# A minibinder for a MarR family transcriptional regulator

The target is a MarR family transcriptional regulator from Cystobacterineae, and the sequence here may be a single domain of it.

Target sequence: MARSSTLSHRLGFVAAQATFVQAALLAAHGAGARVGGFRASDVRFFFLLFTNWAEHDVVRPSQDIDLTQVRRALTRLRQTGWLETVAGPPGGATSRRQRHVLTGEGLVGLSEGLTSEDRLPLEEALFRVVFAASYRDAVLARVEGRARNVPAALRRRVERALDPLRLLATARETATRVLADLEERVHSGLQLHAQAKDGLARGLTPEALVRRLEADGSYQLHRVKPLGELLLTLPEDLRAFELEQGMALRARLLFAPLAERARAEVALLTRLERDLTAKPGRSGR

Its binding site is mostly helical. The target offers nonpolar side chains at Ala31, Val35, Phe45, Phe46, Leu48 and Leu49, a further helical stretch at Ser134, Tyr135 and Ala138, and charges at Arg34, Arg39, Asp42, Arg96, Arg97 and Arg99.

We start from this 92-residue minibinder: SDSENVEDFDMFFAFFIMIADQYKGNKKARKFFKKLEPKMKEIYKKIKKAPKSKKAKKVVEMQQKFFKKAGGPGINLKLLDDNINEALEILK

Computed backbone of the complex, before any changes:
């Protein structure tokens, strides 16, 4: 299955638009069910709805999409069997008024595209949760004028993908991995700088020290190589400053604050997951 | 033959029904939507009577602006009611 950003690119959109384009296609399909399909303008409408609704500080500057981009995306979806074009309403002969429906394969592909494990801004991850909670039933509604509903196997895949608890768990697991990486980065960085400082104080040449640290096996090479470059290239005064204060300063002013934020995100997502599983008194939406 | 304004409002009406279905498990919300649906039908009827009028276009543009801003997941029902009443006023 293609990642969300890859799918959005194949449809002619940038990665930052991926969540909202895929949600807009699904929502347009759901809203169109009562009228026998959706128009290209309905996709643009839902895209603007979702990006404007979620436009706070975490959503990059809102970027409109035009109907030409949407129509090209619909053509690409049709070519892959994810979309069918249906007869328009009476008097609607132009391509602007044509109606479309997503196939079962299209519903699955777009829904599973929203389950990507890529790091997202928190508000975008929460938008996916709210979208799934609000739109899953509409996305699966029978389209008026079609003889057949979505096959049961494909319906279950959509239901699994558009699951608020699963989407929350994915976001929590991703945030947890980011936290662990930040903590390891601080720990390893401080240890490496302390060992380099100690080695120079014991009289190792920078060259010998670099070889020793690379051979140690206790450290990942991508952590060691930047330090090695520092040891071999900086004048002694700057090298001494960097080893004494540079990593400690970055740990305090950059990595620790980022870890603190990641920890808060994990705690928040954990609480929301618990709240969604709570018994009576929890209002549904 | 139908105009673009009629088709656009028909889609907003379909969206209204979809939103109402999201709230059907909430008794207070169902009562709100029961009150609003006849108003939506009256707007639709008036647009169908004069589908190319400046009033119909103004109402359709107002609906698009409203739903773009306020119509996402968890729509504010009071704002929806106010929006519908304003549309009726324009069509008088």
């Amino acid at each position: 299955m293609a990642r969300s950003s890859t799918l959005s690119h194949r449809l002619g959109f940038v990665a930052a638009q991926a969540t909202f384009v895929q949600a807009a296609l699904l929502a347009a399909h759901g809203a169109g069910a009562r009228v026998g399909g959706f128009r290209a303008s309905d996709v643009r409408f839902f895209f603007l709805l979702f990006t404007n609704w979620a436009e706070h500080d975490v959503v990059r500057p809102s970027q409109d999409i035009d109907l030409t981009q949407v129509r090209r995306a619909l053509t690409r979806l049709r070519q892959t069997g994810w979309l069918e074009t249906v007869a328009g309403p009476p008097g609607g002969a132009t391509s602007r008024r044509q109606r479309h429906v997503l196939t079962g394969e299209g519903l699955v592909g777009l829904s599973e595209g929203l389950t990507s494990e890529d790091r997202l801004p928190l508000e975008e991850a929460l938008f996916r949760v709210v979208f799934a909670a609000s739109y899953r039933d509409a996305v699966l509604a029978r389209v008026e004028g079609r003889a057949r509903n979505v096959p049961a196997a494909l319906r279950r895949r959509v239901e699994r993908a558009l699951d608020p608890l699963r989407l929350l768990a994915t976001a929590r697991e991703t945030a947890t991995r980011v936290l662990a990486d930040l903590e390891e980065r601080v720990h390893s960085g401080l240890q490496l700088h302390a060992q380099a400082k100690d080695g120079l104080a014991r009289g190792l040449t920078p060259e010998a020290l670099v070889r020793r640290l690379e051979a140690d096996g206790s450290y990942q090479l991508h952590r060691v190589k930047p330090l090695g470059e520092l040891l071999l290239t900086l004048p002694e005064d700057l090298r001494a400053f960097e080893l004494e204060q540079g990593m400690a300063l970055r740990a305090r002013l950059l990595f620790a604050p980022l870890a603190e934020r990641a920890r808060a995100e994990v705690a928040l997502l954990t609480r929301l997951e618990r709240d969604l599983t709570a018994k009576p008194g929890r209002s549904g939406r | 033959s139908d105009s673009e304004n009629v088709e656009d409002f028909d889609m907003f009406f379909a969206f209204f029904i979809m939103i109402a279905d999201q709230y059907k498990g909430n008794k207070k919300a169902r009562k709100f939507f029961k009150k609003l649906e006849p108003k939506m039908k009256e707007i639709y009827k008036k647009i169908k009577k004069a589908p190319k009028s400046k009033k119909a276009k103004k109402v359709v543009e107002m609906q698009q602006k409203f739903f773009k801003k306020a119509g996402g997941p968890g729509i504010n029902l009071k704002l929806l009611d106010d929006n519908i009443n304003e549309a009726l006023e324009i069509l008088k």

It meets the target mainly through helix 1, with help from helix 3 and loop residues. Each mutant is compared with the current lead, the best design up to that point. All structures and outcomes here are computed predictions, with no measured affinity behind them.

1. In helix 1 of the binder, Glu7 forms salt bridges with the target's Arg39 and Arg97. Does E7W undermine what the starting design already does well? Yes, it is predicted to undermine binding. The mutant cannot be placed reliably on the target, so we have no new contacts to inspect. The likely problem is that a bulky, neutral tryptophan cannot supply the negative charge that paired with those arginines. We keep Glu7.

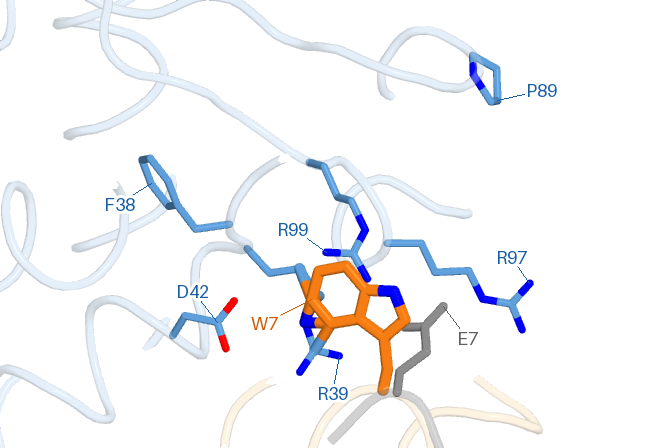
E7W is shown with the old side chain in gray, the new one in orange, and target residues including Arg39, Asp42, Arg97 and Arg99 in blue. Here and below, any dashes link polar atoms that lie close in one sampled model; a bond that most other predictions lack is treated as absent in the text.

2. One turn along, the binder's Asp10 only grazes the target's Val35. Does D10E compromise binding? No, it is predicted to be a large improvement. Glu10 rests against Val35 and forms a salt bridge with the target's Arg99. Nearby, binder Ser3 gains a backbone hydrogen bond to target Arg97, while binder Glu4 settles against target Arg96 and takes over from Glu7 in pairing with target Arg39. The extra methylene probably lets the same charge reach a partner that aspartate could not. This mutant becomes the current lead.

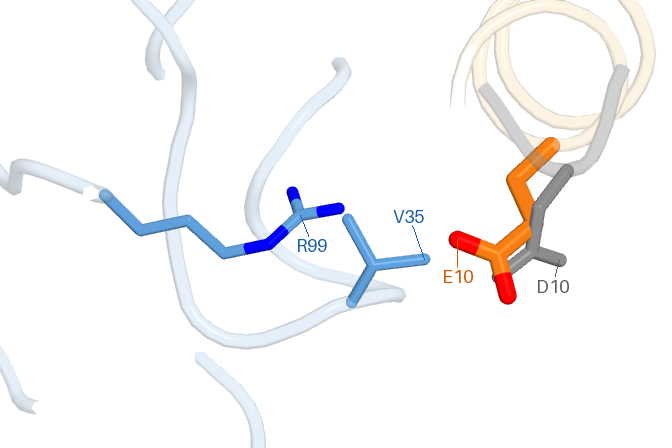
D10E is shown beside the target's Val35 and Arg99.

3. Farther down helix 1, Ile17 lies against the target's Arg34. Is the I17Q mutant predicted to strengthen or weaken binding? It is predicted to strengthen it. Gln17 still lies against Arg34, which now forms a salt bridge with binder Asp21, and binder Lys68 exchanges a backbone hydrogen bond to target Asn52 for contact with target Leu48. Glutamine may accommodate the arginine better than the stiffer, beta-branched isoleucine. We carry I17Q forward with D10E.

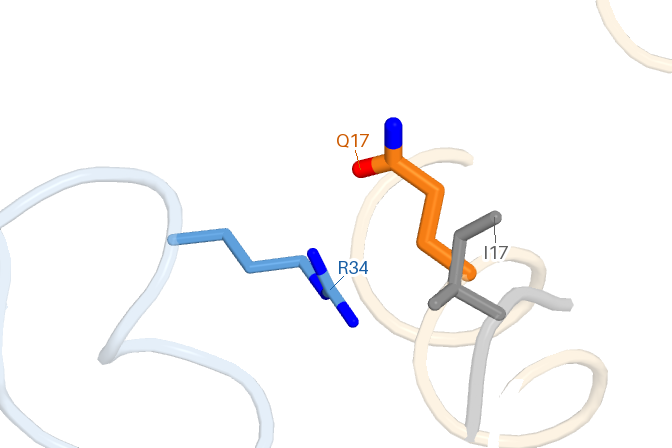
I17Q is shown next to the target's Arg34.

4. Ser3, in the binder's opening loop, makes a backbone hydrogen bond to the target's Arg97. Is S3Y good or bad for binding? Bad, according to the prediction. Tyr3 hardly reaches Arg97 and the hydrogen bond is gone, although binder Glu7 and Lys68 recover their bonds to target Arg39 and Asn52, respectively. The large ring may shift the loop out of position, so even a backbone contact can depend on the side chain. Ser3 stays.

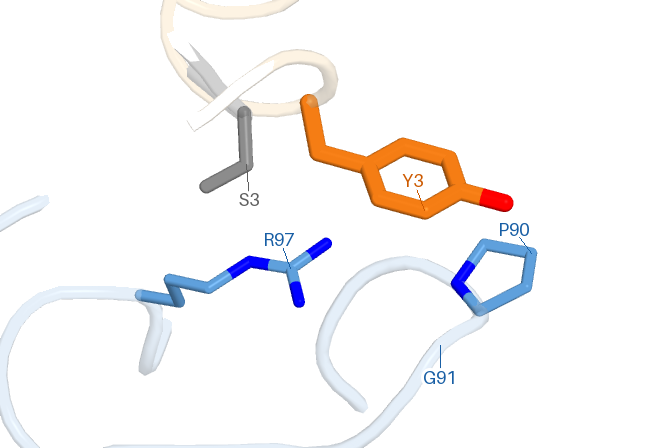
S3Y is shown near the target's Pro90, Gly91 and Arg97, with the old binder laid onto the new pose.

5. The small Ala14 of helix 1 sits against the target's Arg34. What's the binding verdict on A14Y? Unfavorable: predicted binding is much weaker. Tyr14 touches both Arg34 and Val35 of the target, binder Gln17 gains a hydrogen bond to Arg34, and binder Lys24 pairs with target Asp137. These added contacts do not explain the loss. Perhaps the ring crowds a spot where the helices need to lie close together. We keep Ala14.

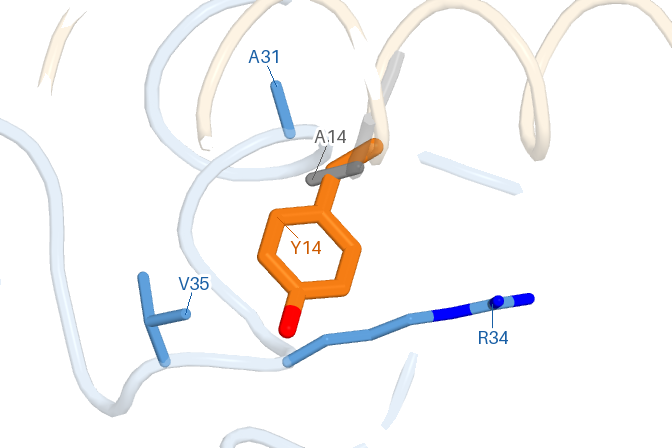
A14Y is shown among the target's Ala31, Arg34 and Val35.

6. Late in helix 1, Gln22 donates a hydrogen bond to the backbone of the target's Ser134. Does Q22H undermine what the current lead does well? No, it is predicted to keep pace. His22 leans on Ser134 without the hydrogen bond, and binder Pro73 picks up contact with target Tyr135. Either the bond is worth little or the new packing compensates. The current lead is unchanged.

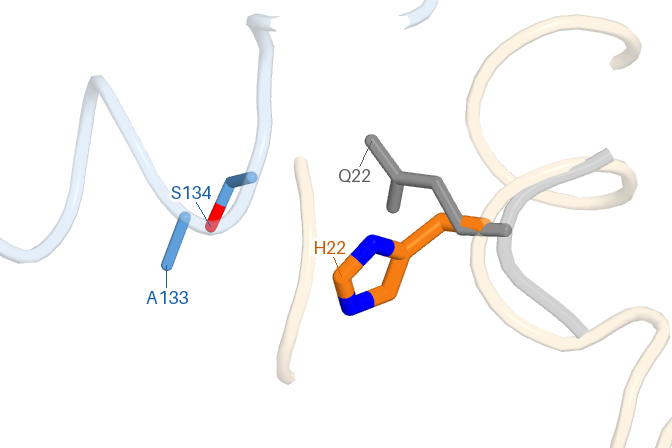
Q22H is shown with the target's Ala133 and Ser134.

7. Return to the binder's Gln17, which rests on the target's Arg34. Does Q17D compromise binding relative to the current lead? Yes, it is predicted to compromise it. Asp17 still touches Arg34 but forms no salt bridge with it, while binder Lys68 regains its backbone hydrogen bond to target Asn52. Aspartate may be paying to shed water without the geometry to pair its charge. Gln17 remains.

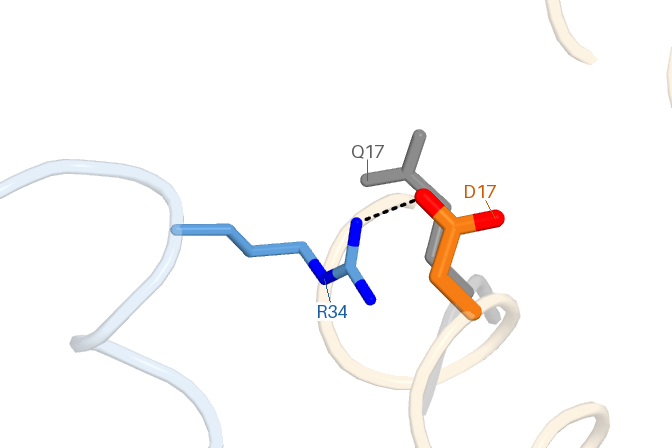
Q17D is shown alongside the target's Arg34.

8. Over in helix 3, Lys69 makes only glancing contact with the target's Asn52. Should we expect K69Q to strengthen or weaken binding? Neither; predicted binding stays about the same. Gln69 is just as loosely associated with Asn52, which suggests that this position is too peripheral for its charge to matter much. The mutation is not carried forward.

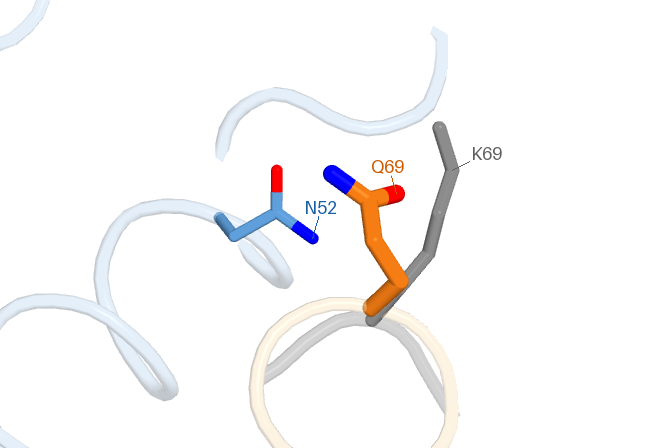
K69Q is shown near the target's Asn52.

9. Asp8, early in helix 1, forms a salt bridge with the target's Arg39. Good or bad for binding: D8P? Bad, and by a wide predicted margin. No dependable bound arrangement emerges, so we can only reason from chemistry. Proline removes the charge and lacks the backbone amide hydrogen used in helical bonding, so it may both forfeit the salt bridge and distort the helix. We keep Asp8.

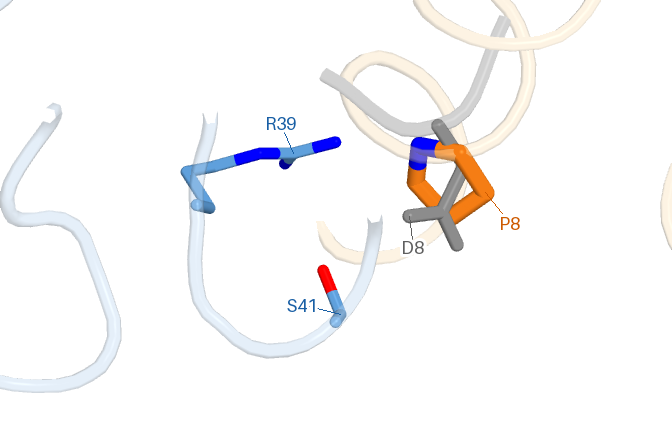
D8P is shown with the target's Arg39 and Ser41.

10. Consider again the binder's Gln22 and its hydrogen bond to the backbone of target Ser134. What's the verdict on Q22Y? Indifferent: there is no real change in predicted binding. Like histidine, tyrosine replaces the bond with packing against Ser134, and binder Pro73 again meets target Tyr135. This position appears to have room for a ring but little to gain from one. Gln22 stays.

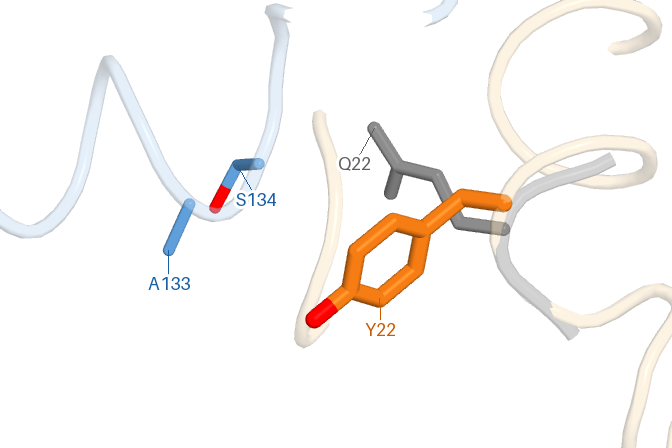
Q22Y is shown beside the target's Ala133 and Ser134.

11. In the current lead, Glu7 pairs with the target's Arg97 and lies against its Arg39, to which it makes a backbone hydrogen bond. Does E7H undermine this design? Yes, it is predicted to undermine binding severely. His7 touches the target's Arg39 and Asp42 and hydrogen bonds to Asp42 and Arg99, while binder Met11 and Ala14 gain some packing. However, binder Asp8 loses its salt bridge to Arg39 and ends up near the like charge of Asp42. Together with E7W, this suggests that the charged network needs an acid at position 7. We keep Glu7.

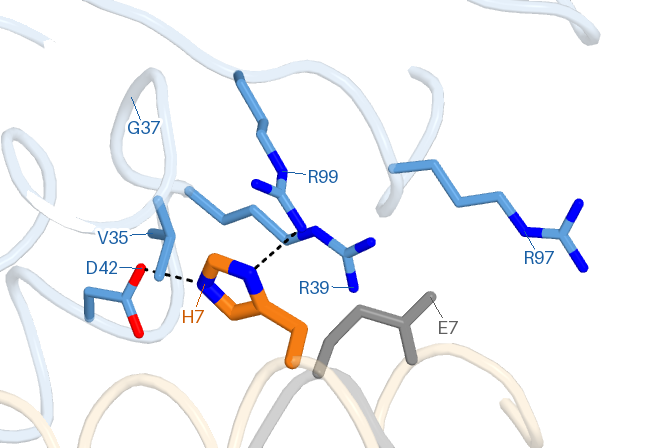
E7H is shown among target residues including Arg39, Asp42, Arg97 and Arg99.

12. Phe12 in helix 1 touches the target's Phe45, and Lys68 in helix 3 touches its Leu48. Do F12L and K68I together compromise binding? No, the pair is a predicted improvement. Leu12 keeps the contact with Phe45, while Ile68 nestles against the target's Phe45, Leu48, Leu49 and Asn52. Isoleucine plausibly suits this largely nonpolar patch better than lysine, but neither mutation is tested alone, so we cannot divide the credit. Both enter the current lead.

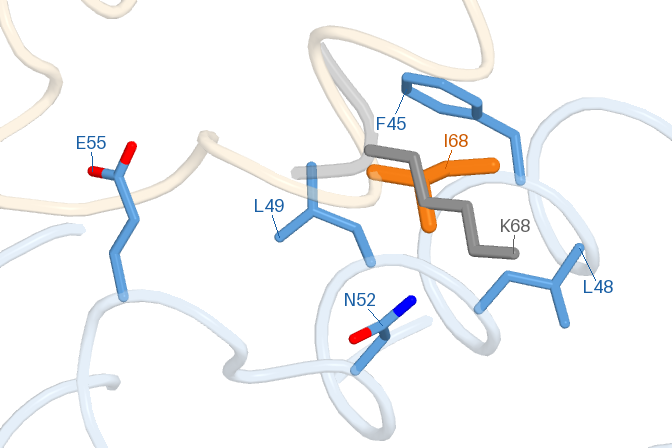
K68I is shown with the target's Phe45, Leu48, Leu49, Asn52 and Glu55.

13. Met18 of helix 1 is tucked among the target's Ala31, Tyr135 and Ala138. Is the M18R mutant predicted to strengthen or weaken binding? It is predicted to weaken it greatly. Arg18 hydrogen bonds to Tyr135 and the backbone of target Ser134 and still touches Ala138, but it leaves Ala31, and binder Ile68 loses contact with target Leu49. The new bonds probably cannot repay the cost of putting a charge in such nonpolar surroundings. Met18 stays.

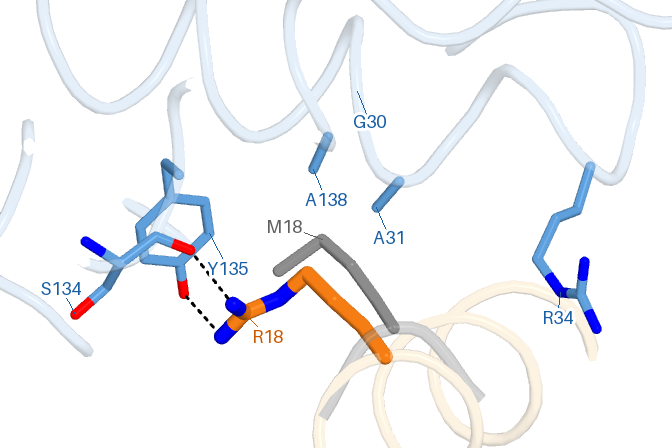
M18R is shown among target residues including Ala31, Ser134, Tyr135 and Ala138.

14. The binder's Gln17 lies against the target's Arg34, while Ala70 in helix 3 has no lasting contact with the target. Are Q17L and A70N together good or bad for binding? Neither, by prediction. Leu17 still meets Arg34, and Asn70 finds no regular partner. Binder Glu7 replaces Glu4 in pairing with target Arg39, and the backbone hydrogen bonds from binder Ser3 and Glu7 disappear. Position 17 may not need to be polar, though the two mutations could be masking each other. Neither is kept.

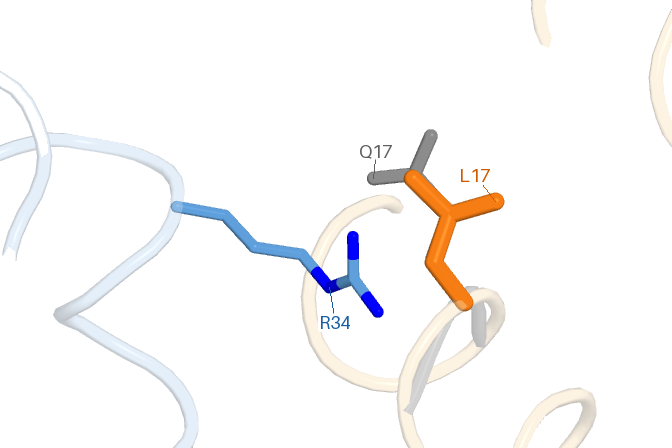
Q17L is shown against the target's Arg34.

The best design overall is the twelfth mutant, which carries D10E, F12L, I17Q and K68I and is predicted to bind far better than the start, with a confidently modelled interface.

Its sequence is: SDSENVEDFEMLFAFFQMIADQYKGNKKARKFFKKLEPKMKEIYKKIKKAPKSKKAKKVVEMQQKFFIKAGGPGINLKLLDDNINEALEILK

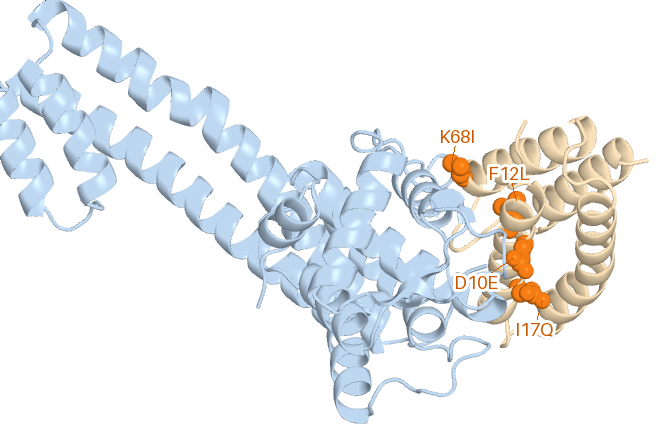
The whole final complex is shown with the target in pale blue, the binder in pale orange, and side chains that differ from the start as orange spheres.

So what does this target want from a binder? The predictions favor acids at binder positions 4, 7, 8 and 10, facing the target's Arg39, Arg96, Arg97 and Arg99, with the longer glutamate at 10. They also favor a nonpolar center, where binder Met11, Phe15 and Met18 cover the surface around target Ala31, Phe46 and Tyr135, and binder Leu12, Phe67 and Ile68 gather around target Phe45. Beside the target's Arg34, they favor a small residue at 14 and a neutral, flexible one such as glutamine at 17, with binder Asp21 supplying the salt bridge. The roles of binder positions 4, 11, 15, 21 and 67 rest on modelled contacts alone, while 22 and 69 tolerate the mutations tried. On the binder, the predictions argue against bulky rings at 3 and 14, loss of the acid at 7, proline at 8, aspartate at 17 and arginine at 18.